Student: How does a small protein grip a site that mixes greasy side chains, positive charges and exposed backbone, all of which compete for different kinds of partner? The target is a pyridoxamine 5'-phosphate oxidase N-terminal domain-containing protein.

Target sequence: MIHPELKEALDAMLGDPEHWVHVGTVTPTGEPHVTPVMLAYDDEHLYLSLTGRTKKANLEHDPRVCLSMARDGDIAHVIVWGEVTMREDEWAQERWEFAMRHILGEQGLEQQRRPLTREGTSLGVVTPKRWRVFGLGPGPGS

Starting minibinder, 64 residues: GRWKFSFEGDVFFVPVDPKKDTPADIAARAAEQMDDIDVTVSAEGNNLRVTDADGKVFLFPIKF

Tutor: Nonpolar surfaces need covering, and polar groups that give up water need new partners. All the structures and binding effects here are computed predictions rather than laboratory measurements.

Student: Would you keep the binder substitution D10G or drop it?

Tutor: Drop it; predicted binding suffers badly. The binder's D10, on strand 2, hydrogen-bonds to the backbone of target G52 and forms a salt bridge with target K55. Glycine has no side chain for either job, and no reliable complex emerges.

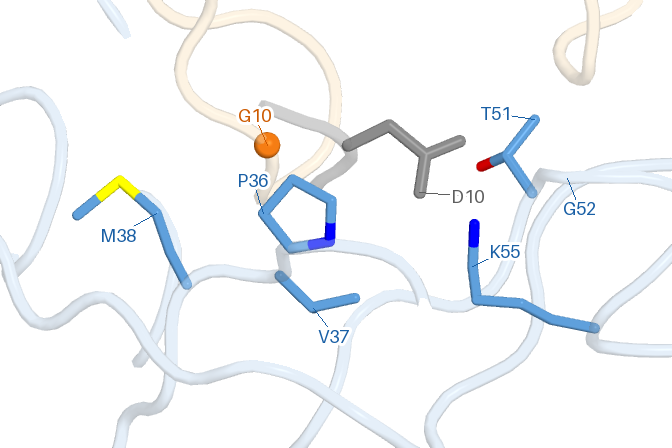
D10G near target G52 and K55, with the old side chain gray, the new one orange and target residues blue. Throughout, dashed lines are the polar contacts of just the one model drawn; only those that persist from model to model count as bonds in the text.

Student: With D10Y and V11D, is binding tightened or loosened?

Tutor: Greatly loosened, by the look of the prediction, with no dependable pose. Position 10 loses its charge, while a charge replaces binder V11, which nestles against target W20, P36, V37 and M38. Either change could be responsible.

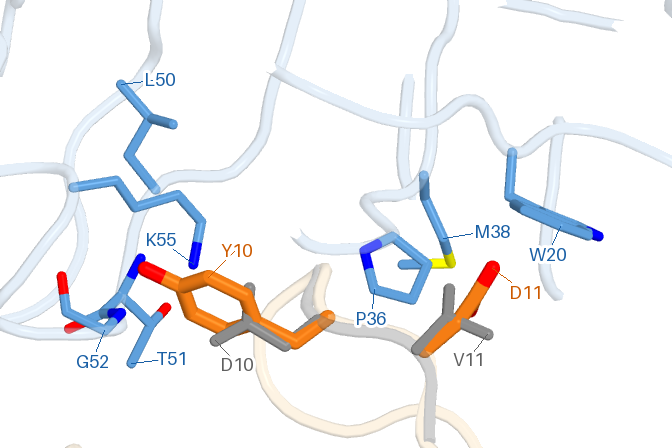
D10Y and V11D laid onto the earlier pose, near target W20, P36, M38 and K55.

Student: Would D36Q make a stronger or weaker candidate?

Tutor: Weaker, the modelling suggests. From a binder loop, D36 hydrogen-bonds to the backbone of target R53 and T54 and to T54's side chain. These residues begin a helix, where free backbone NH groups welcome a carboxylate. Longer, neutral glutamine probably fits poorly, and its pose is uncertain.

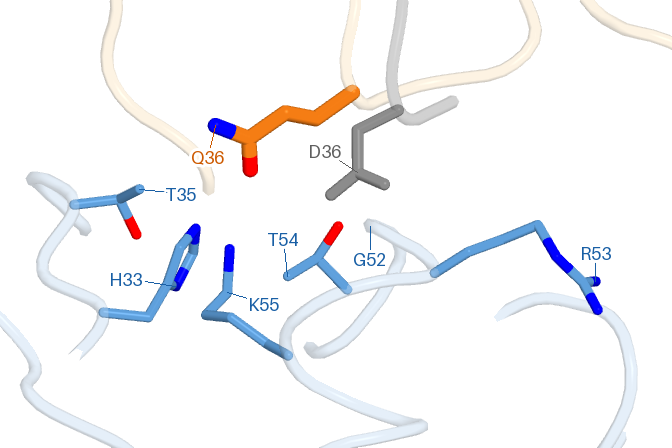
D36Q beside target G52, R53 and T54.

Student: What does D36H do to the strength of the complex?

Tutor: It is predicted to weaken it. Histidine rests against target T35 and makes a backbone hydrogen bond with T54, but aspartate's side-chain bonds are gone. Binder S6 also loses its packing on target M38.

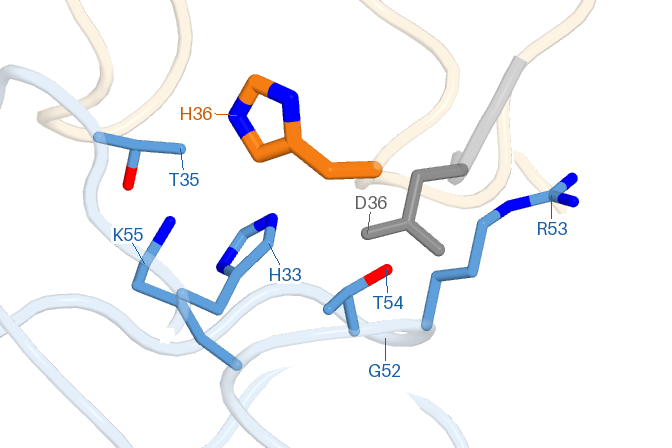
D36H near target T35, R53 and T54.

Student: How do you rate E8Y?

Tutor: Most likely beneficial, as computed, and it becomes the best design so far. This binder loop residue keeps its backbone bonds to target S49, T51 and Q112, and still lies against T51 and R114. It gives up a salt bridge with R114 but adds packing on Q112. The broader ring apparently outweighs both that loss and a lost bond between binder L59 and target Q111.

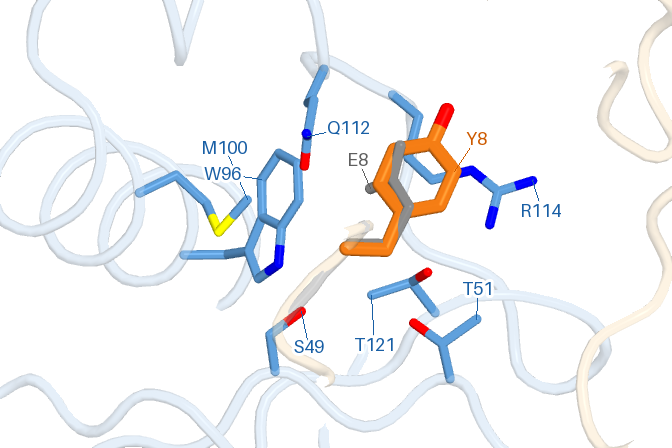
E8Y among target T51, Q112 and R114.

Student: Do A24D and F58L together strengthen the binder's hold?

Tutor: Yes, predicted binding strengthens, and both carry forward. Position 24, in the binder's helix, makes no lasting target contact either way. On strand 5, F58 lies against target Q111 and Q112, whereas leucine meets only Q112. Binder L59 regains its bond to Q111, and binder D10's bond to target G52 is favored. A smaller side chain may let the strand settle, but neither substitution can take sole credit.

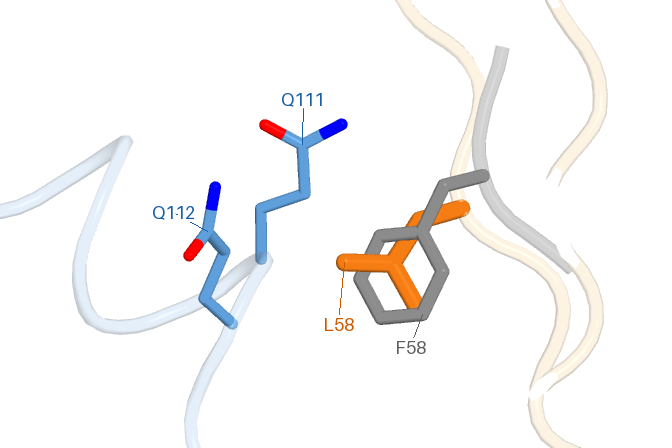
F58L beside target Q111 and Q112.

Student: Keep or drop a mutant with S6Y, Y8A and D36L?

Tutor: Drop it; computed binding falls sharply. Y6 adds contact with target L104, but A8 no longer packs on target Q112 or R114, and L36 only grazes G52. Binder K4, D10 and D35 lose hydrogen bonds too. The losses could mask any benefit from Y6.

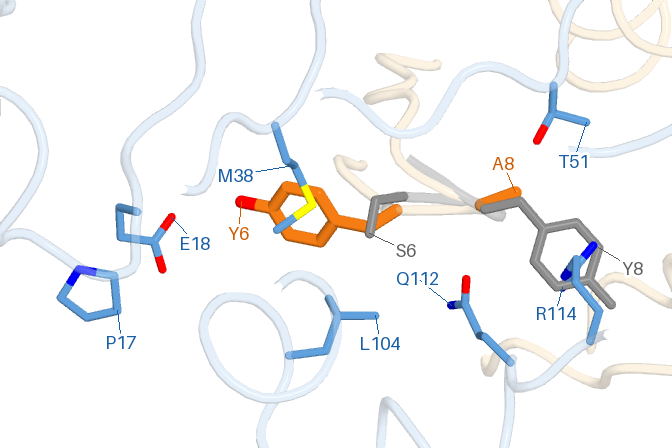
S6Y and Y8A near target M38, L104, Q112 and R114.

Student: Does L58P tighten or loosen binding?

Tutor: It loosens it, going by the prediction. Leucine's packing on target Q112 gives way to a faint brush with Q111. Proline also lacks a backbone NH and may distort the strand.

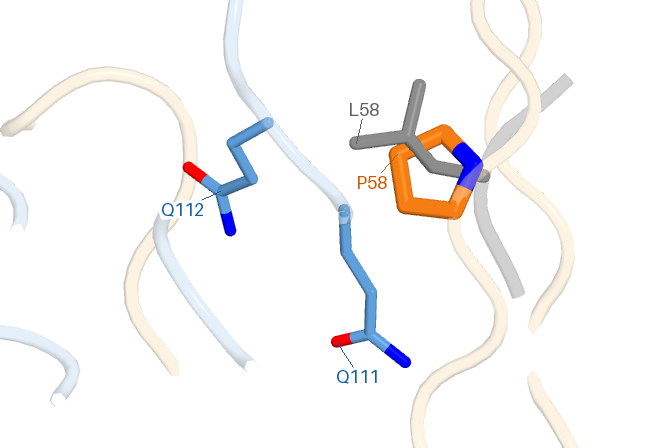
L58P next to target Q111 and Q112.

Student: Is L59D a stronger or weaker candidate?

Tutor: Neither; it seems equivalent in the prediction, so leucine stays. This binder position bonds to target Q111 through its backbone, which aspartate does equally well.

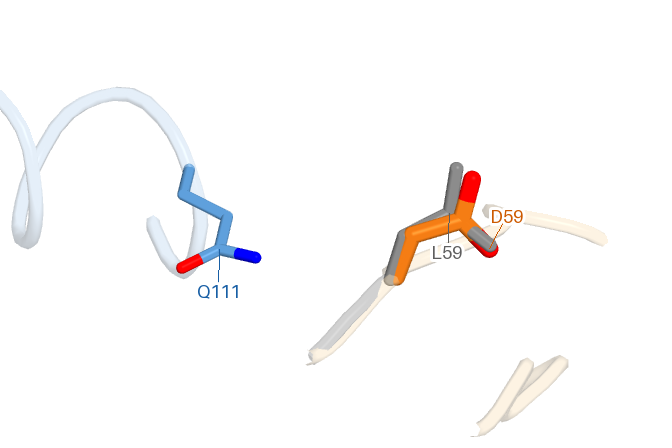
L59D beside target Q111.

Student: What do F13V and D36S do to the complex?

Tutor: They weaken it greatly, as modelled. On strand 2, binder F13 covers target W20 and P36, but valine reaches only W20. Serine keeps just the backbone bond to target R53. Two patches erode together, so their shares are unclear.

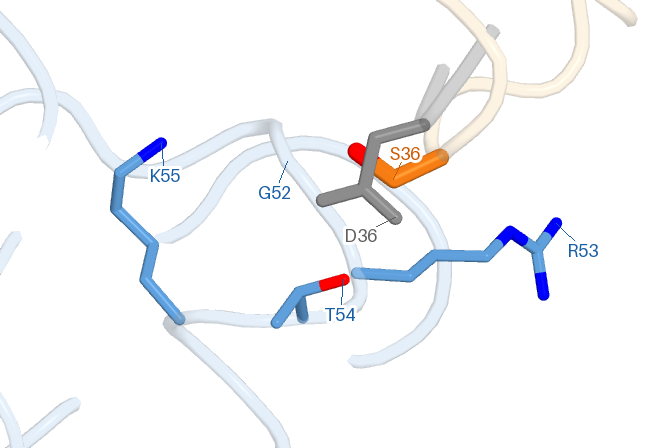
D36S near target G52, R53 and T54.

Student: How would you rate D36T alone?

Tutor: Very harmful, the prediction suggests. Again only the backbone bond to target R53 survives, and binder I37 slips off target T51. A hydroxyl apparently cannot substitute for aspartate's charged, two-oxygen tip.

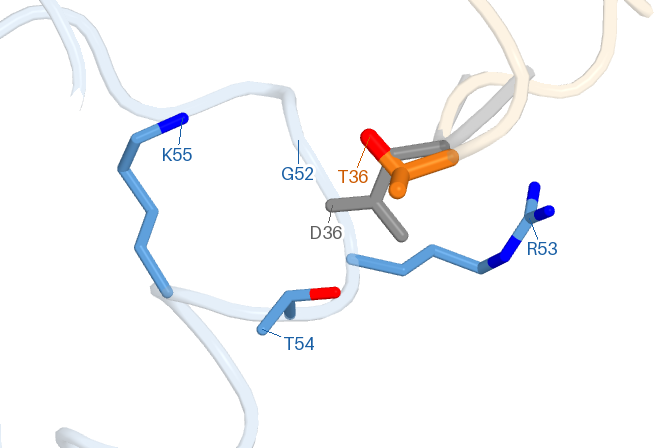
D36T near target G52, R53 and T54.

Student: Does L59I strengthen the hold?

Tutor: No, expected binding stays roughly where it is, and leucine remains. The backbone bond to target Q111 persists, again suggesting that this side chain matters little.

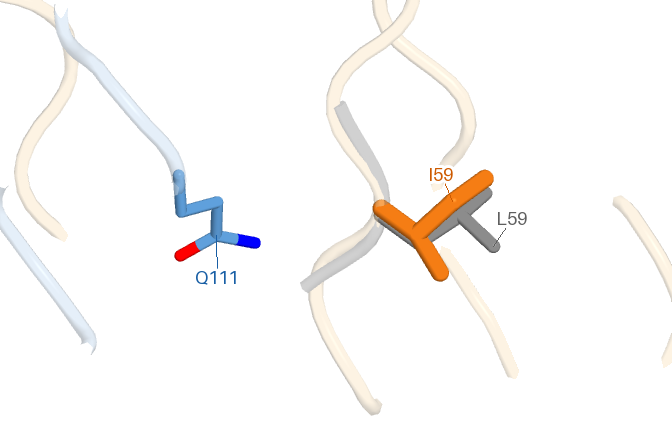
L59I beside target Q111.

Student: Would you keep the binder substitutions T51V, A53D and D54A?

Tutor: Keep them; predicted binding improves, making this the best design so far. Binder position 51, on strand 4, has no persistent target contact before or after. In the adjoining loop, the salt bridge to target R114 moves from D54 to D53. The carboxylate may be better placed there, or valine may steady the strand, but this mutant cannot separate those ideas.

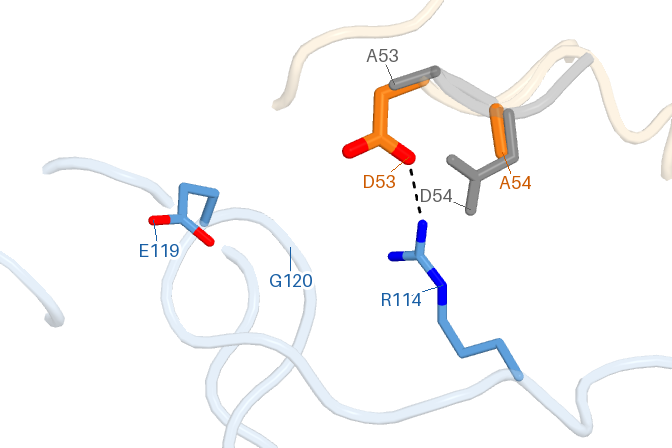
A53D and D54A near target R114, E119 and G120.

Student: With F7G, I37Q and D52Q, is binding tightened or loosened?

Tutor: Much loosened in the prediction, and the binder sits differently. Position 7 loses its light touch on target Q112, position 37 leaves target T51 and merely skims T35, and position 52 loses its salt bridge with target R114. Glycine may also destabilize strand 1, though no single cause stands out.

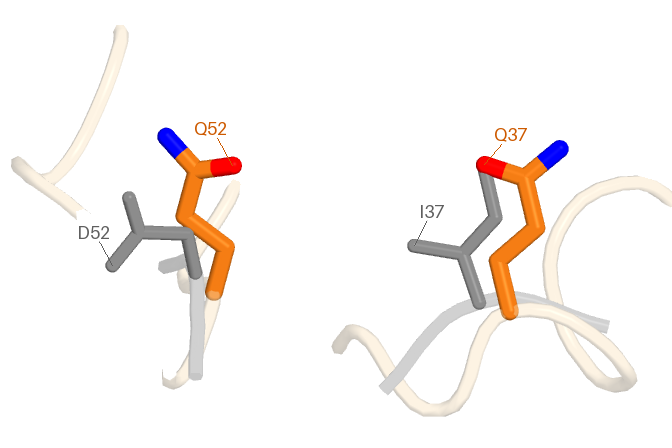
I37Q and D52Q with the old binder laid onto the new pose, where no target residue is close enough to draw.

Student: Do D10H and K56Q make a stronger or weaker candidate?

Tutor: Far weaker, it seems from the modelling, which finds no trustworthy pose. Histidine removes the negative charge facing target K55. Glutamine replaces binder K56, whose amine bonds to the backbone of target Q111 and R113. Both changes could contribute.

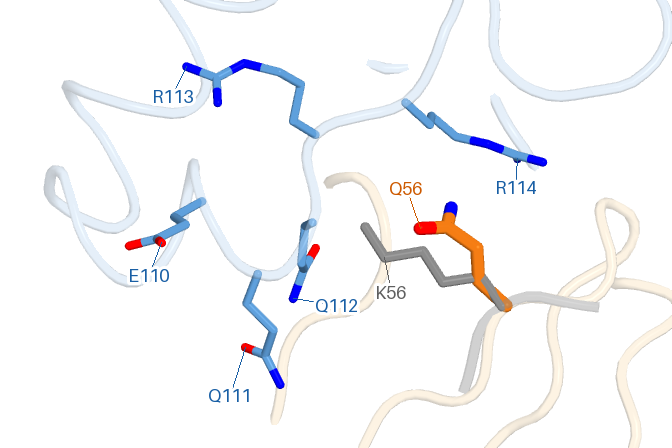
K56Q laid onto the earlier pose, near target Q111, Q112 and R113.

Student: What does F60R do to the strength of the complex?

Tutor: It weakens it, as computed. Binder F60 only grazes target Q111 and Q112, and arginine still grazes Q112, so the contacts don't explain the drop. The ring may support the binder's own fold.

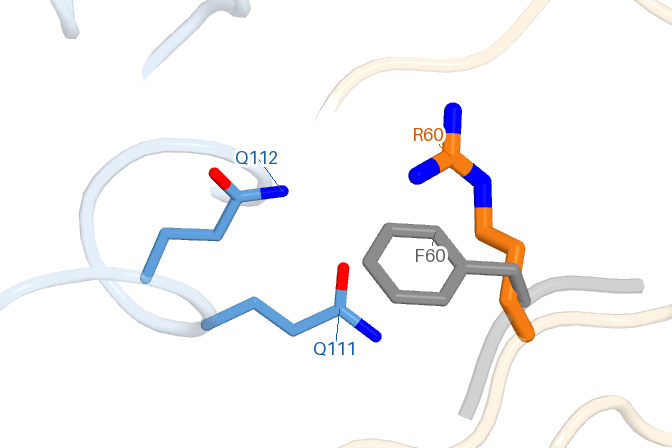
F60R near target Q111 and Q112.

Student: How do you rate D10L with V11M?

Tutor: Most likely very harmful, with no convincing predicted complex. Leucine cannot pair with target K55, and methionine may crowd valine's niche. Since losing D10 is damaging by itself, this says little about methionine.

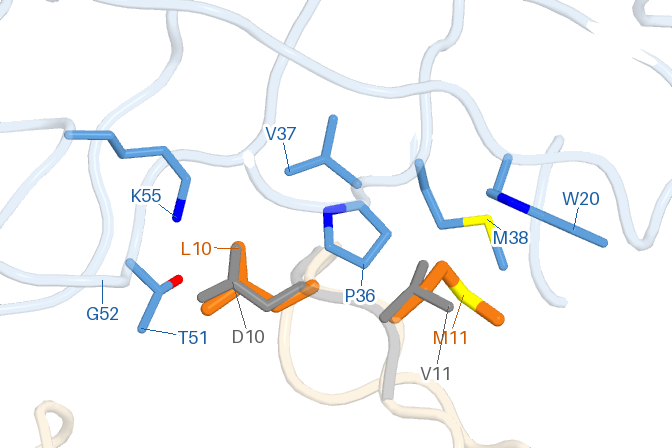
D10L and V11M laid onto the earlier pose, near target W20, M38, G52 and K55.

Student: Does G9A strengthen the hold?

Tutor: No, predicted binding hardly shifts, so glycine stays. This loop position keeps its backbone bond with target M38. Binder K4 gains a salt bridge with target E18, and binder Y8 and K56 gain packing on target W96 and Q112, respectively. Meanwhile binder Y8 and D10 lose bonds to target T51 and G52, and binder V11 leaves target W20. The changes seem to cancel.

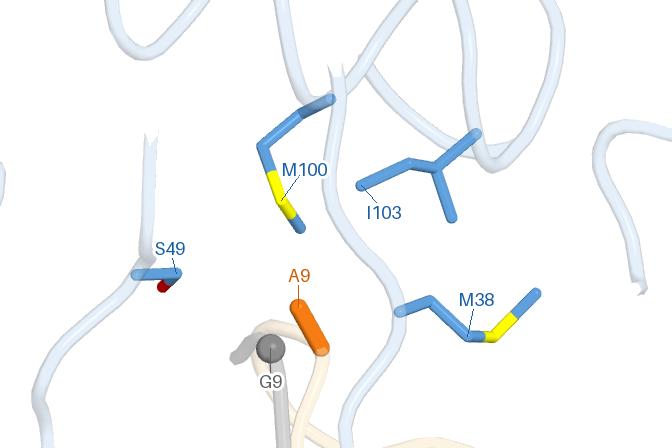
G9A near target M38, S49 and M100.

Student: Would you keep Y8F or drop it?

Tutor: Drop it; predicted binding suffers greatly. Phenylalanine retains tyrosine's contacts with target S49, T51, Q112 and R114. Binder D10 loses its bond to target G52, but that also happens with G9A at no net cost. The hydroxyl seems to matter, for reasons the contacts don't reveal.

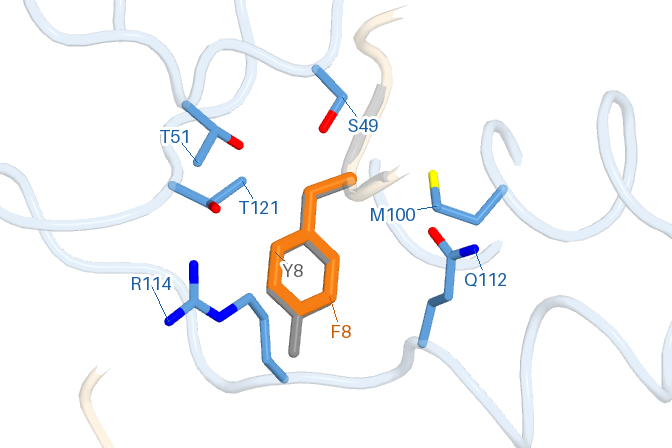
Y8F among target T51, Q112 and R114.

Student: Which design comes out best overall?

Tutor: The one carrying E8Y, A24D, T51V, A53D, D54A and F58L. It has a confidently modelled interface and is predicted to bind far better than the starting design.

Its sequence: GRWKFSFYGDVFFVPVDPKKDTPDDIAARAAEQMDDIDVTVSAEGNNLRVVDDAGKVLLFPIKF

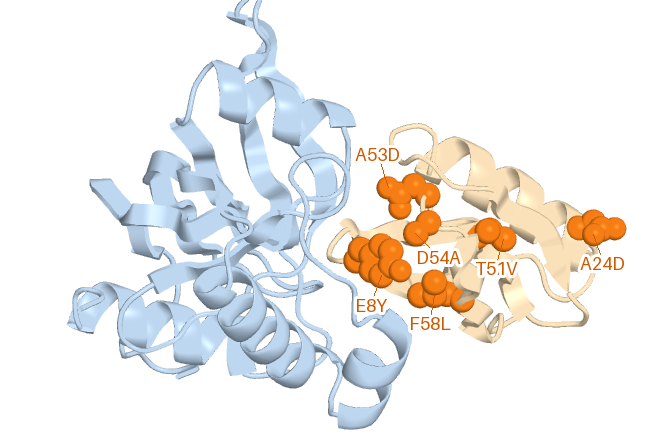
The final complex, with the target pale blue, the binder pale orange and side chains that differ from the start as orange spheres.

Student: So what does this target want from a binder?

Tutor: The predictions favor aspartate at binder position 10, facing target G52 and K55, and at 36, meeting the helix that starts at target R53. At binder position 8 they favor tyrosine, lying against target T51, Q112 and R114.

The best design also covers the target's nonpolar patch around W20 and P36 with V11 and F13, pairs D52 and D53 with target R114, and offers K56 to the target's backbone. The support for these comes only from combined substitutions.

Binder positions 9 and 59 bond through their backbones and tolerate the replacements tried, while leucine at 58 packs on target Q112. The predictions argue against replacing D10 or D36, removing Y8's hydroxyl, or putting proline at 58 or arginine at 60.